# Side-chain swaps in a minibinder against a Bacteroidota cytochrome c domain-containing protein

Target sequence: MRGLFVLLVLISLLTACTQSKSGEQALQNQIDSLKAELDNAYKPGFGDFMGSIQTRHSKLWFAGANENWELAEFEMHEMEEIIEDIRAVYPDREETQSLPIIEPSLETVNNAIKQRDAEAFKKGYLTLTNACNTCHQATKVEFIKIKIPTIPSYSNQDFKKLVNNDRIE

Starting binder, 80 residues: MLDLDEIFEKFMRLREERFDKGPLTKENFEEFEQIAKLLKYLIKREARRSSDEEREEFAELLRRLRRAYKEMKRRFKAQR

Backbone model:
């Protein structure tokens, strides 16, 4: 009688262990299925995100160099949002793992914009531009070299800061 | 066409069943975080293409997602 009871208890313990592992596996399978659904959604290529950043980087220079601080703040926000999107869409890419390289310089440029400090902006922008190139070297695309732009990418934007006659009272 | 409402509700249900029970490992939190961030990106993108009325529906999904993320992050930090 005692040996049969011990055997039945041991069988029950084994069954409980198996059911617990099976339940955990079923939940993980559903999570994996959800991830697969999200992965099938259309996403821009990494190069498309970099092209968008390139546009923001160029406009940022002309905004800050003209002391158009409202526009400079807008371009910084847009660039940072693209960086967040890259991390969301491509979290495991080697290139994404190098993005922290530029974060200190982004903060420096943001602070210069908040203080409306033209000299701090130009120094911070150069540091940011060098950080872009450091990331390109770290990811083996050093042939893509970023510089301070000399002309706007689009000829149809006026980067001058607002003056009194642009306001409506 | 991806049904973001259905996927969002599936994620929130799995959050309750998988992530809300017991201690959060680093691996579990990172898995939750990655799904939440990708879902946030997709909802934001769809909201940009939507009418003002549809955009408000997406804005509510984003508010619910942000609350869920902040709660999960708070739990993860508290147990370390």
């Amino acid at each position: 009688m005692r040996g049969l009871f011990v055997l039945l208890v041991l069988i029950s313990l084994l069954t409980a262990c198996t059911q617990s592992k099976s339940g955990e596996q079923a939940l993980q399978n559903q999570i994996d299925s959800l991830k697969a659904e999200l992965d099938n959604a259309y996403k821009p290529g990494f190069g498309d995100f970099m092209g968008s950043i390139q546009t923001r980087h160029s406009k940022l220079w002309f905004a800050g160099a003209n002391e158009n601080w409202e526009l400079a703040e807008f371009e910084m926000h847009e660039m940072e949002e693209i960086i967040e999107d890259i991390r969301a869409v491509y979290p495991d890419r080697e290139e994404t793992q190098s993005l922290p390289i530029i974060e200190p310089s982004l903060e420096t440029v943001n602070n210069a914009i908040k203080q409306r400090d033209a000299e701090a902006f130009k120094k911070g922008y150069l540091t940011l531009t060098n950080a872009c190139n450091t990331c390109h070297q770290a990811t083996k695309v050093e042939f893509i070299k970023i510089k301070i732009p000399t002309i706007p990418s689009y000829s149809n934007q006026d980067f001058k800061k607002l003056v009194n006659n642009d306001r409506i009272e | 066409m991806l049904d973001l409402d259905e996927i969002f509700e599936k994620f929130m249900r799995l959050r309750e069943e998988r992530f809300d029970k017991g201690p959060l490992t680093k691996e579990n939190f990172e898995e939750f975080e990655q799904i939440a961030k990708l879902l946030k990106y997709l909802i934001k993108r769809e909201a940009r293409r939507s009418s003002d009325e549809e955009r408000e529906e997406f804005a509510e999904l984003l508010r619910r997602l942000r609350r869920a993320y902040k709660e999960m992050k708070r739990r993860f930090k508290a147990q370390r």

The site on this cytochrome c domain-containing protein includes a helix bearing nonpolar L27, I31, L34 and L38, the following loop at A41–P44, and an acidic helical stretch bearing E81, E84 and D85. The binder meets it with helices 1 and 2. All structures and effects on binding described here are computational predictions, not measurements.

## Round 1: Q34G + I35Y

With Q34G + I35Y in helix 2, the design ranks far worse than the start. G34 gives up glutamine's contact with target P91. Y35 reaches target L38 as well as K35, but helix 1 loses packing against target L34 and Q30. Glycine may weaken helix 2, or the bulky tyrosine may displace its neighbours.

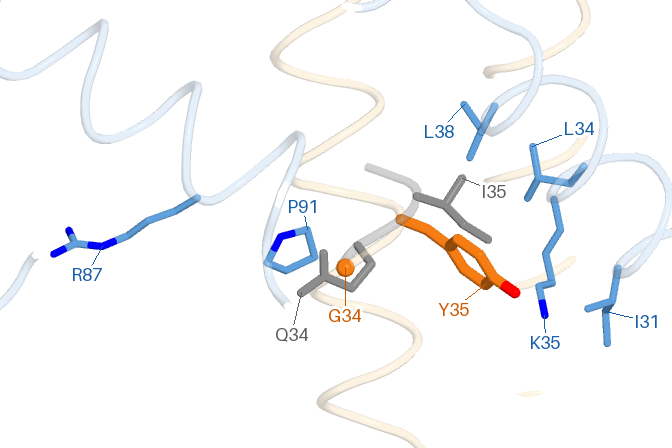
Q34G + I35Y near target K35, L38 and P91, with old side chains gray, new ones orange and target residues blue. Each close-up shows one of several predicted models, with close polar atoms joined by dashes; only those that persist from model to model count as bonds in the text.

## Round 2: L38M + L39F

Predicted binding is reduced by L38M + L39F in helix 2. M38 keeps leucine's partners, target L38, K43 and V89, and position 39 still only grazes the target. These contacts do not explain the decline, although elsewhere binder R18 and F19 leave target I31.

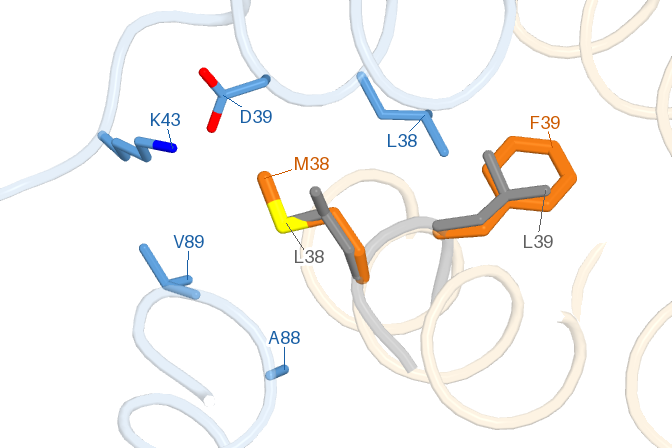
Binder L38M + L39F beside target L38, K43 and V89.

## Round 3: I7R + L14M + Y41F

The swaps I7R + L14M + Y41F leave predicted binding essentially unchanged. In helix 1, R7 adds a salt bridge to target E37, and M14 extends to target L27 and L34. In helix 2, F41 retains tyrosine's contacts and adds target P44. Losses elsewhere, including the hydrogen bond from binder R13 to target Q30, may offset these gains. The starting design is kept.

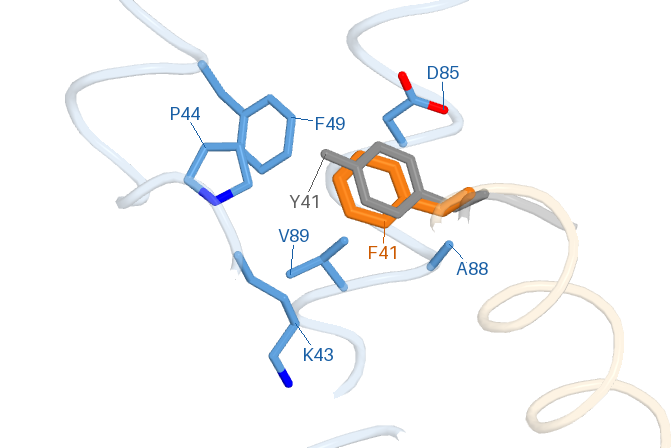
Y41F among target P44, F49, D85 and V89.

## Round 4: L2N + E17L

Computed binding goes down sharply with L2N + E17L in helix 1. Originally, L2 brushes target E37 and A41, while E17 lies against target L27. The variant cannot be placed reliably on the target, so its contacts offer no explanation.

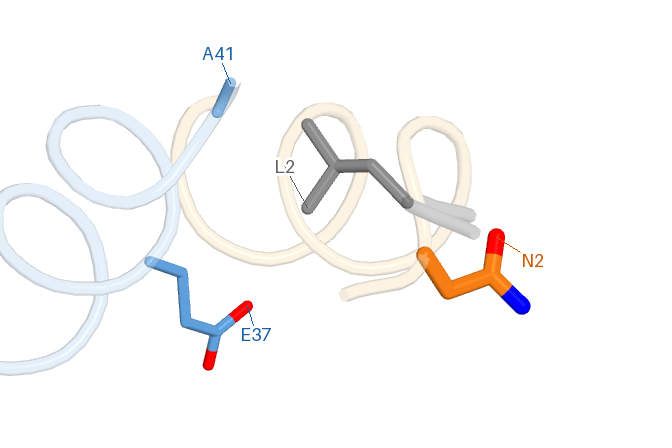
L2N, overlaid on the earlier pose, near target E37 and A41.

## Round 5: L14F + E17D

The helix 1 pair L14F + E17D is predicted to diminish binding greatly. F14 touches target I31 but loses Q30, while D17 still meets target L27. Binder R13 also loses its hydrogen bond to target Q30. A rigid ring may fit this helix surface less well than leucine.

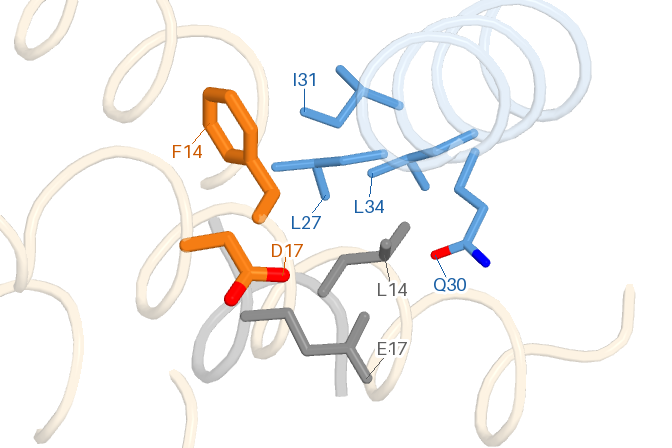
L14F + E17D facing target L27, Q30 and I31.

## Round 6: L39N + K40A + R45K

A design carrying L39N + K40A + R45K in helix 2 ranks far worse. No dependable pose emerges. Alanine cannot replace the salt bridge from K40 to target E84, lysine may not reproduce the hydrogen bond from R45 to the target Y42 backbone, and polar N39 may disturb the binder's own packing.

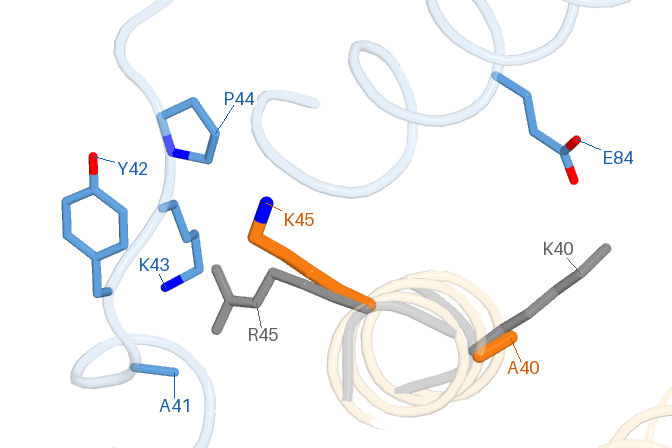
K40A + R45K, overlaid on the earlier pose, near target Y42 and E84.

## Round 7: I7Q + R49A

Predicted binding is improved by I7Q + R49A. In helix 1, Q7 preserves isoleucine's packing against target L34 and L38 and adds a hydrogen bond to target E37, so glutamine seems suited to this partly polar edge. Position 49 in helix 2 has no lasting target contact before or after. Elsewhere, binder R18 gains a salt bridge to target E24. Neither swap is tested alone, and both are carried forward in the best design so far.

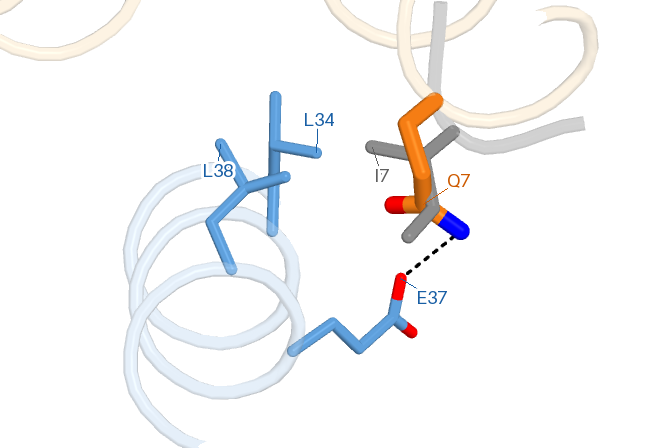
I7Q beside target L34, E37 and L38.

## Round 8: Y41F + L42V

Adding Y41F + L42V in helix 2 gives a design predicted to bind worse than the best design so far. F41 again adds target P44, but the shorter V42 loses target L38 and holds only A41. Because Y41F is tolerated alongside other swaps in round 3, valine is the likelier cause.

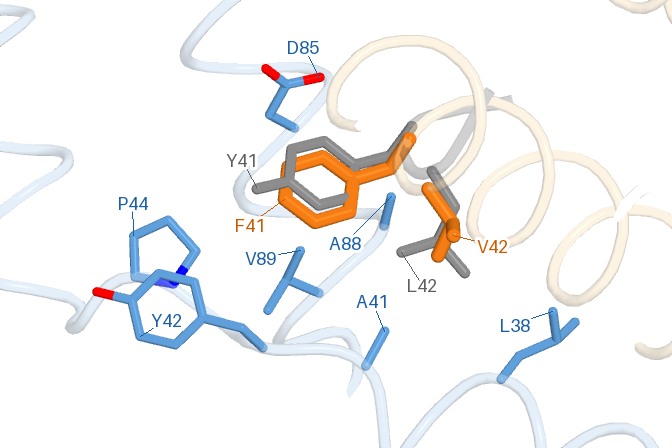
Y41F + L42V near target L38, A41, P44 and V89.

## Round 9: K10I + R18N + E31D

With K10I + R18N + E31D, computed binding goes down steeply. In helix 1, I10 loses the salt bridge to target E37, and N18 loses both the salt bridge to target E24 and the hydrogen bond to Q28. D31 in helix 2 keeps glutamate's contacts, which points toward the two missing positive side chains.

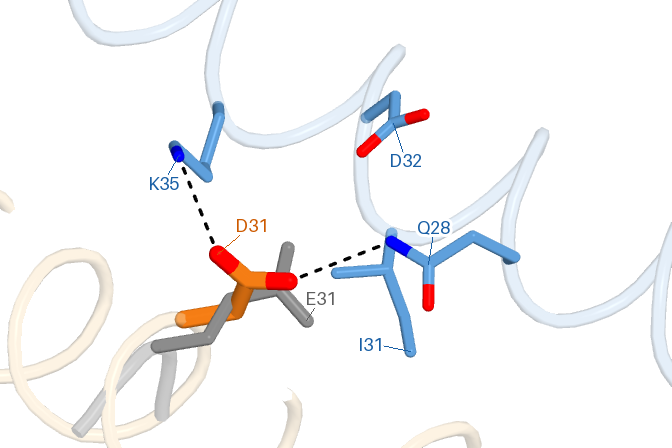
E31D among target Q28, I31, D32 and K35.

## Round 10: L14Q + E17Q

The helix 1 variant L14Q + E17Q ranks far worse. Its position on the target is uncertain. Before the swaps, L14 rests against target Q30, I31 and L34, and E17 against target L27. A polar amide at position 14 plausibly suits that largely nonpolar patch poorly.

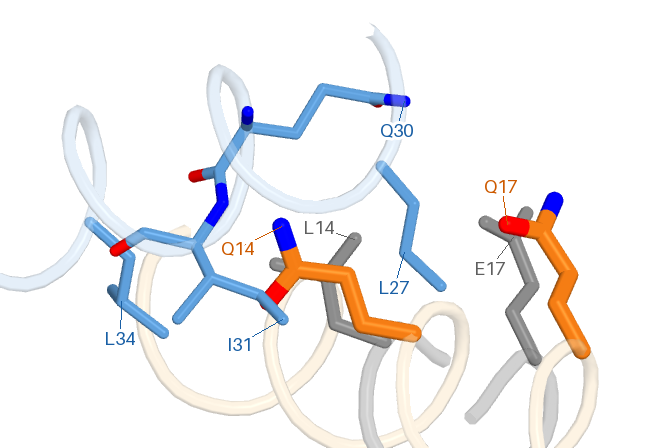
L14Q + E17Q, overlaid on the earlier pose, beside target L27, Q30, I31 and L34.

## Round 11: R18E + E31D

Together, R18E + E31D are predicted to diminish binding. E18 touches target L27 and I31 but loses arginine's polar links to target E24 and Q28, and may be repelled by E24. D31 keeps its salt bridge to target K35 but no longer packs against it, so either swap could contribute.

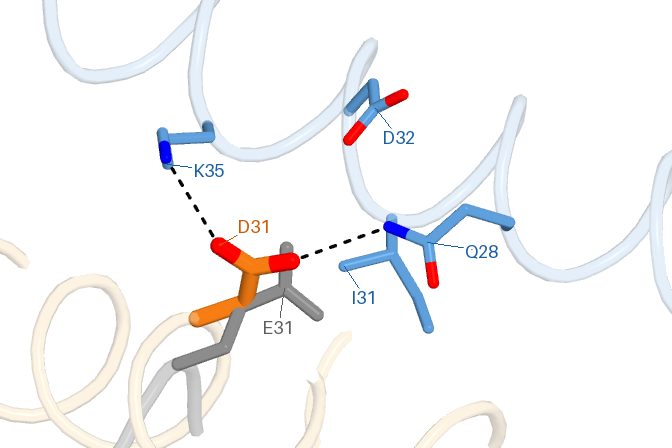
E31D near target Q28, I31 and K35.

## Round 12: K40N + Y41H + R45I

Predicted binding is greatly reduced by K40N + Y41H + R45I. N40 loses the salt bridge to target E84, H41 trades target D85 for P44, and I45 loses the hydrogen bond to the target Y42 backbone. Removing two positive charges probably makes helix 2 a poorer match for the acidic stretch.

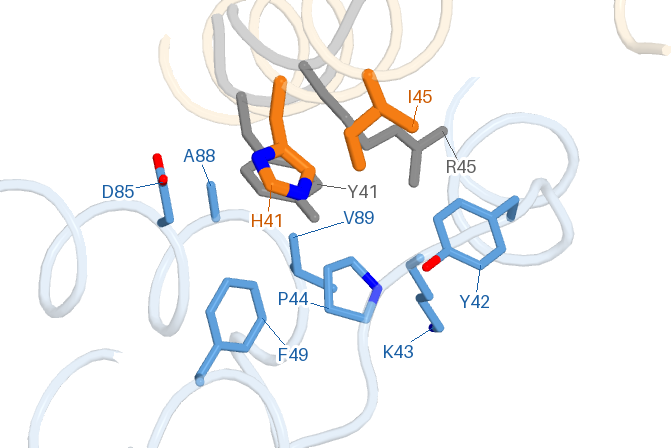
Y41H + R45I near target Y42, P44, F49 and D85.

## Round 13: F11P + L14A + R18D

The combination F11P + L14A + R18D is predicted to bind far worse. The binder shifts, none of the three new residues holds a target contact, and binder Q7 and K10 lose their packing against target L34. Proline likely distorts helix 1, while the other swaps remove nonpolar bulk and a complementary charge.

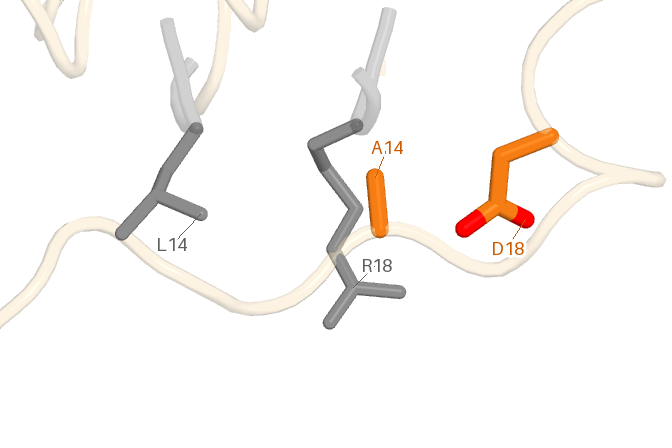
L14A + R18D, with the old binder overlaid on the new pose and no target residue close enough to draw.

## Round 14: F11W + Q34K + L42Y

Computed binding goes up with F11W + Q34K + L42Y. W11, like phenylalanine, only skims target L34. K34 keeps the contact with target P91 and adds a salt bridge to D92. Binder Y42 retains leucine's packing, reaches target K43, and hydrogen-bonds to the backbone of target L38 and A41. The two helix 2 swaps offer a plausible explanation, though neither is isolated. All three join the best design so far.

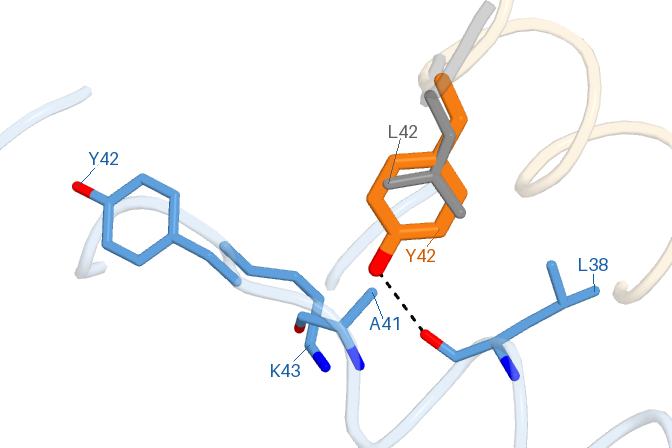
Binder L42Y beside target L38, A41 and K43.

## Round 15: L14Y + E17D

Against the updated design, L14Y + E17D ranks worse. Y14 still meets target Q30, I31 and L34, and D17 still meets target L27, so the contacts leave the decline unexplained.

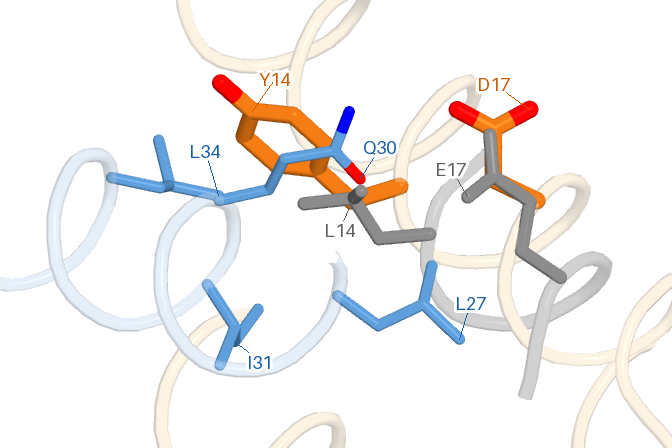
L14Y + E17D facing target L27, Q30, I31 and L34.

## Round 16: L14I + G22P + R64Q

The swaps L14I + G22P + R64Q are predicted to diminish binding sharply. I14 exchanges target L34 for L27. Loop position 22 and helix 3 position 64 have no persistent target contact before or after. So small a change at the interface hardly explains the drop, which may instead reflect strain within the binder.

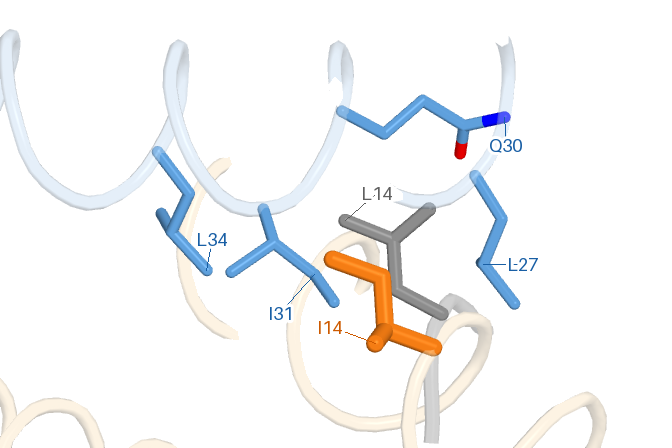
L14I near target L27, Q30, I31 and L34.

## Final design: I7Q + F11W + Q34K + L42Y + R49A

The best design overall combines rounds 7 and 14. It ranks far better than the start, and its interface is predicted with confidence.

Final sequence: MLDLDEQFEKWMRLREERFDKGPLTKENFEEFEKIAKLLKYYIKREARASSDEEREEFAELLRRLRRAYKEMKRRFKAQR

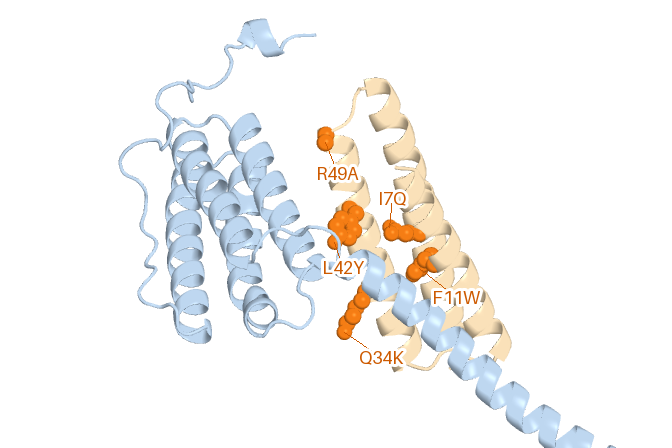
The final complex, with the target pale blue, the binder pale orange and the side chains changed from the start as orange spheres.

## What this target wants from a binder

Along helix 1, the predictions favor leucine at position 14 against target I31 and L34, with methionine tolerated in one combination. Long polar side chains surround it: Q7 and K10 near target L34 and E37, E17 against target L27, and R18 reaching target E24 and Q28.

Along helix 2, they favor nonpolar I35 and L38, an aromatic ring at 41 against target F49 and V89, and Y42 and R45 as hydrogen-bond donors to the target backbone. Complementary charges border this core: binder E31 pairs with target K35, K34 with target D92, and K40, K44 and R48 with the acidic stretch.

Because every round combines swaps, what to avoid is an inference. The predictions disfavor designs that remove positive charges facing target acids, put aromatic, polar, tiny or β-branched residues at position 14, shorten the side chain at 42, or introduce glycine or proline into the interface helices.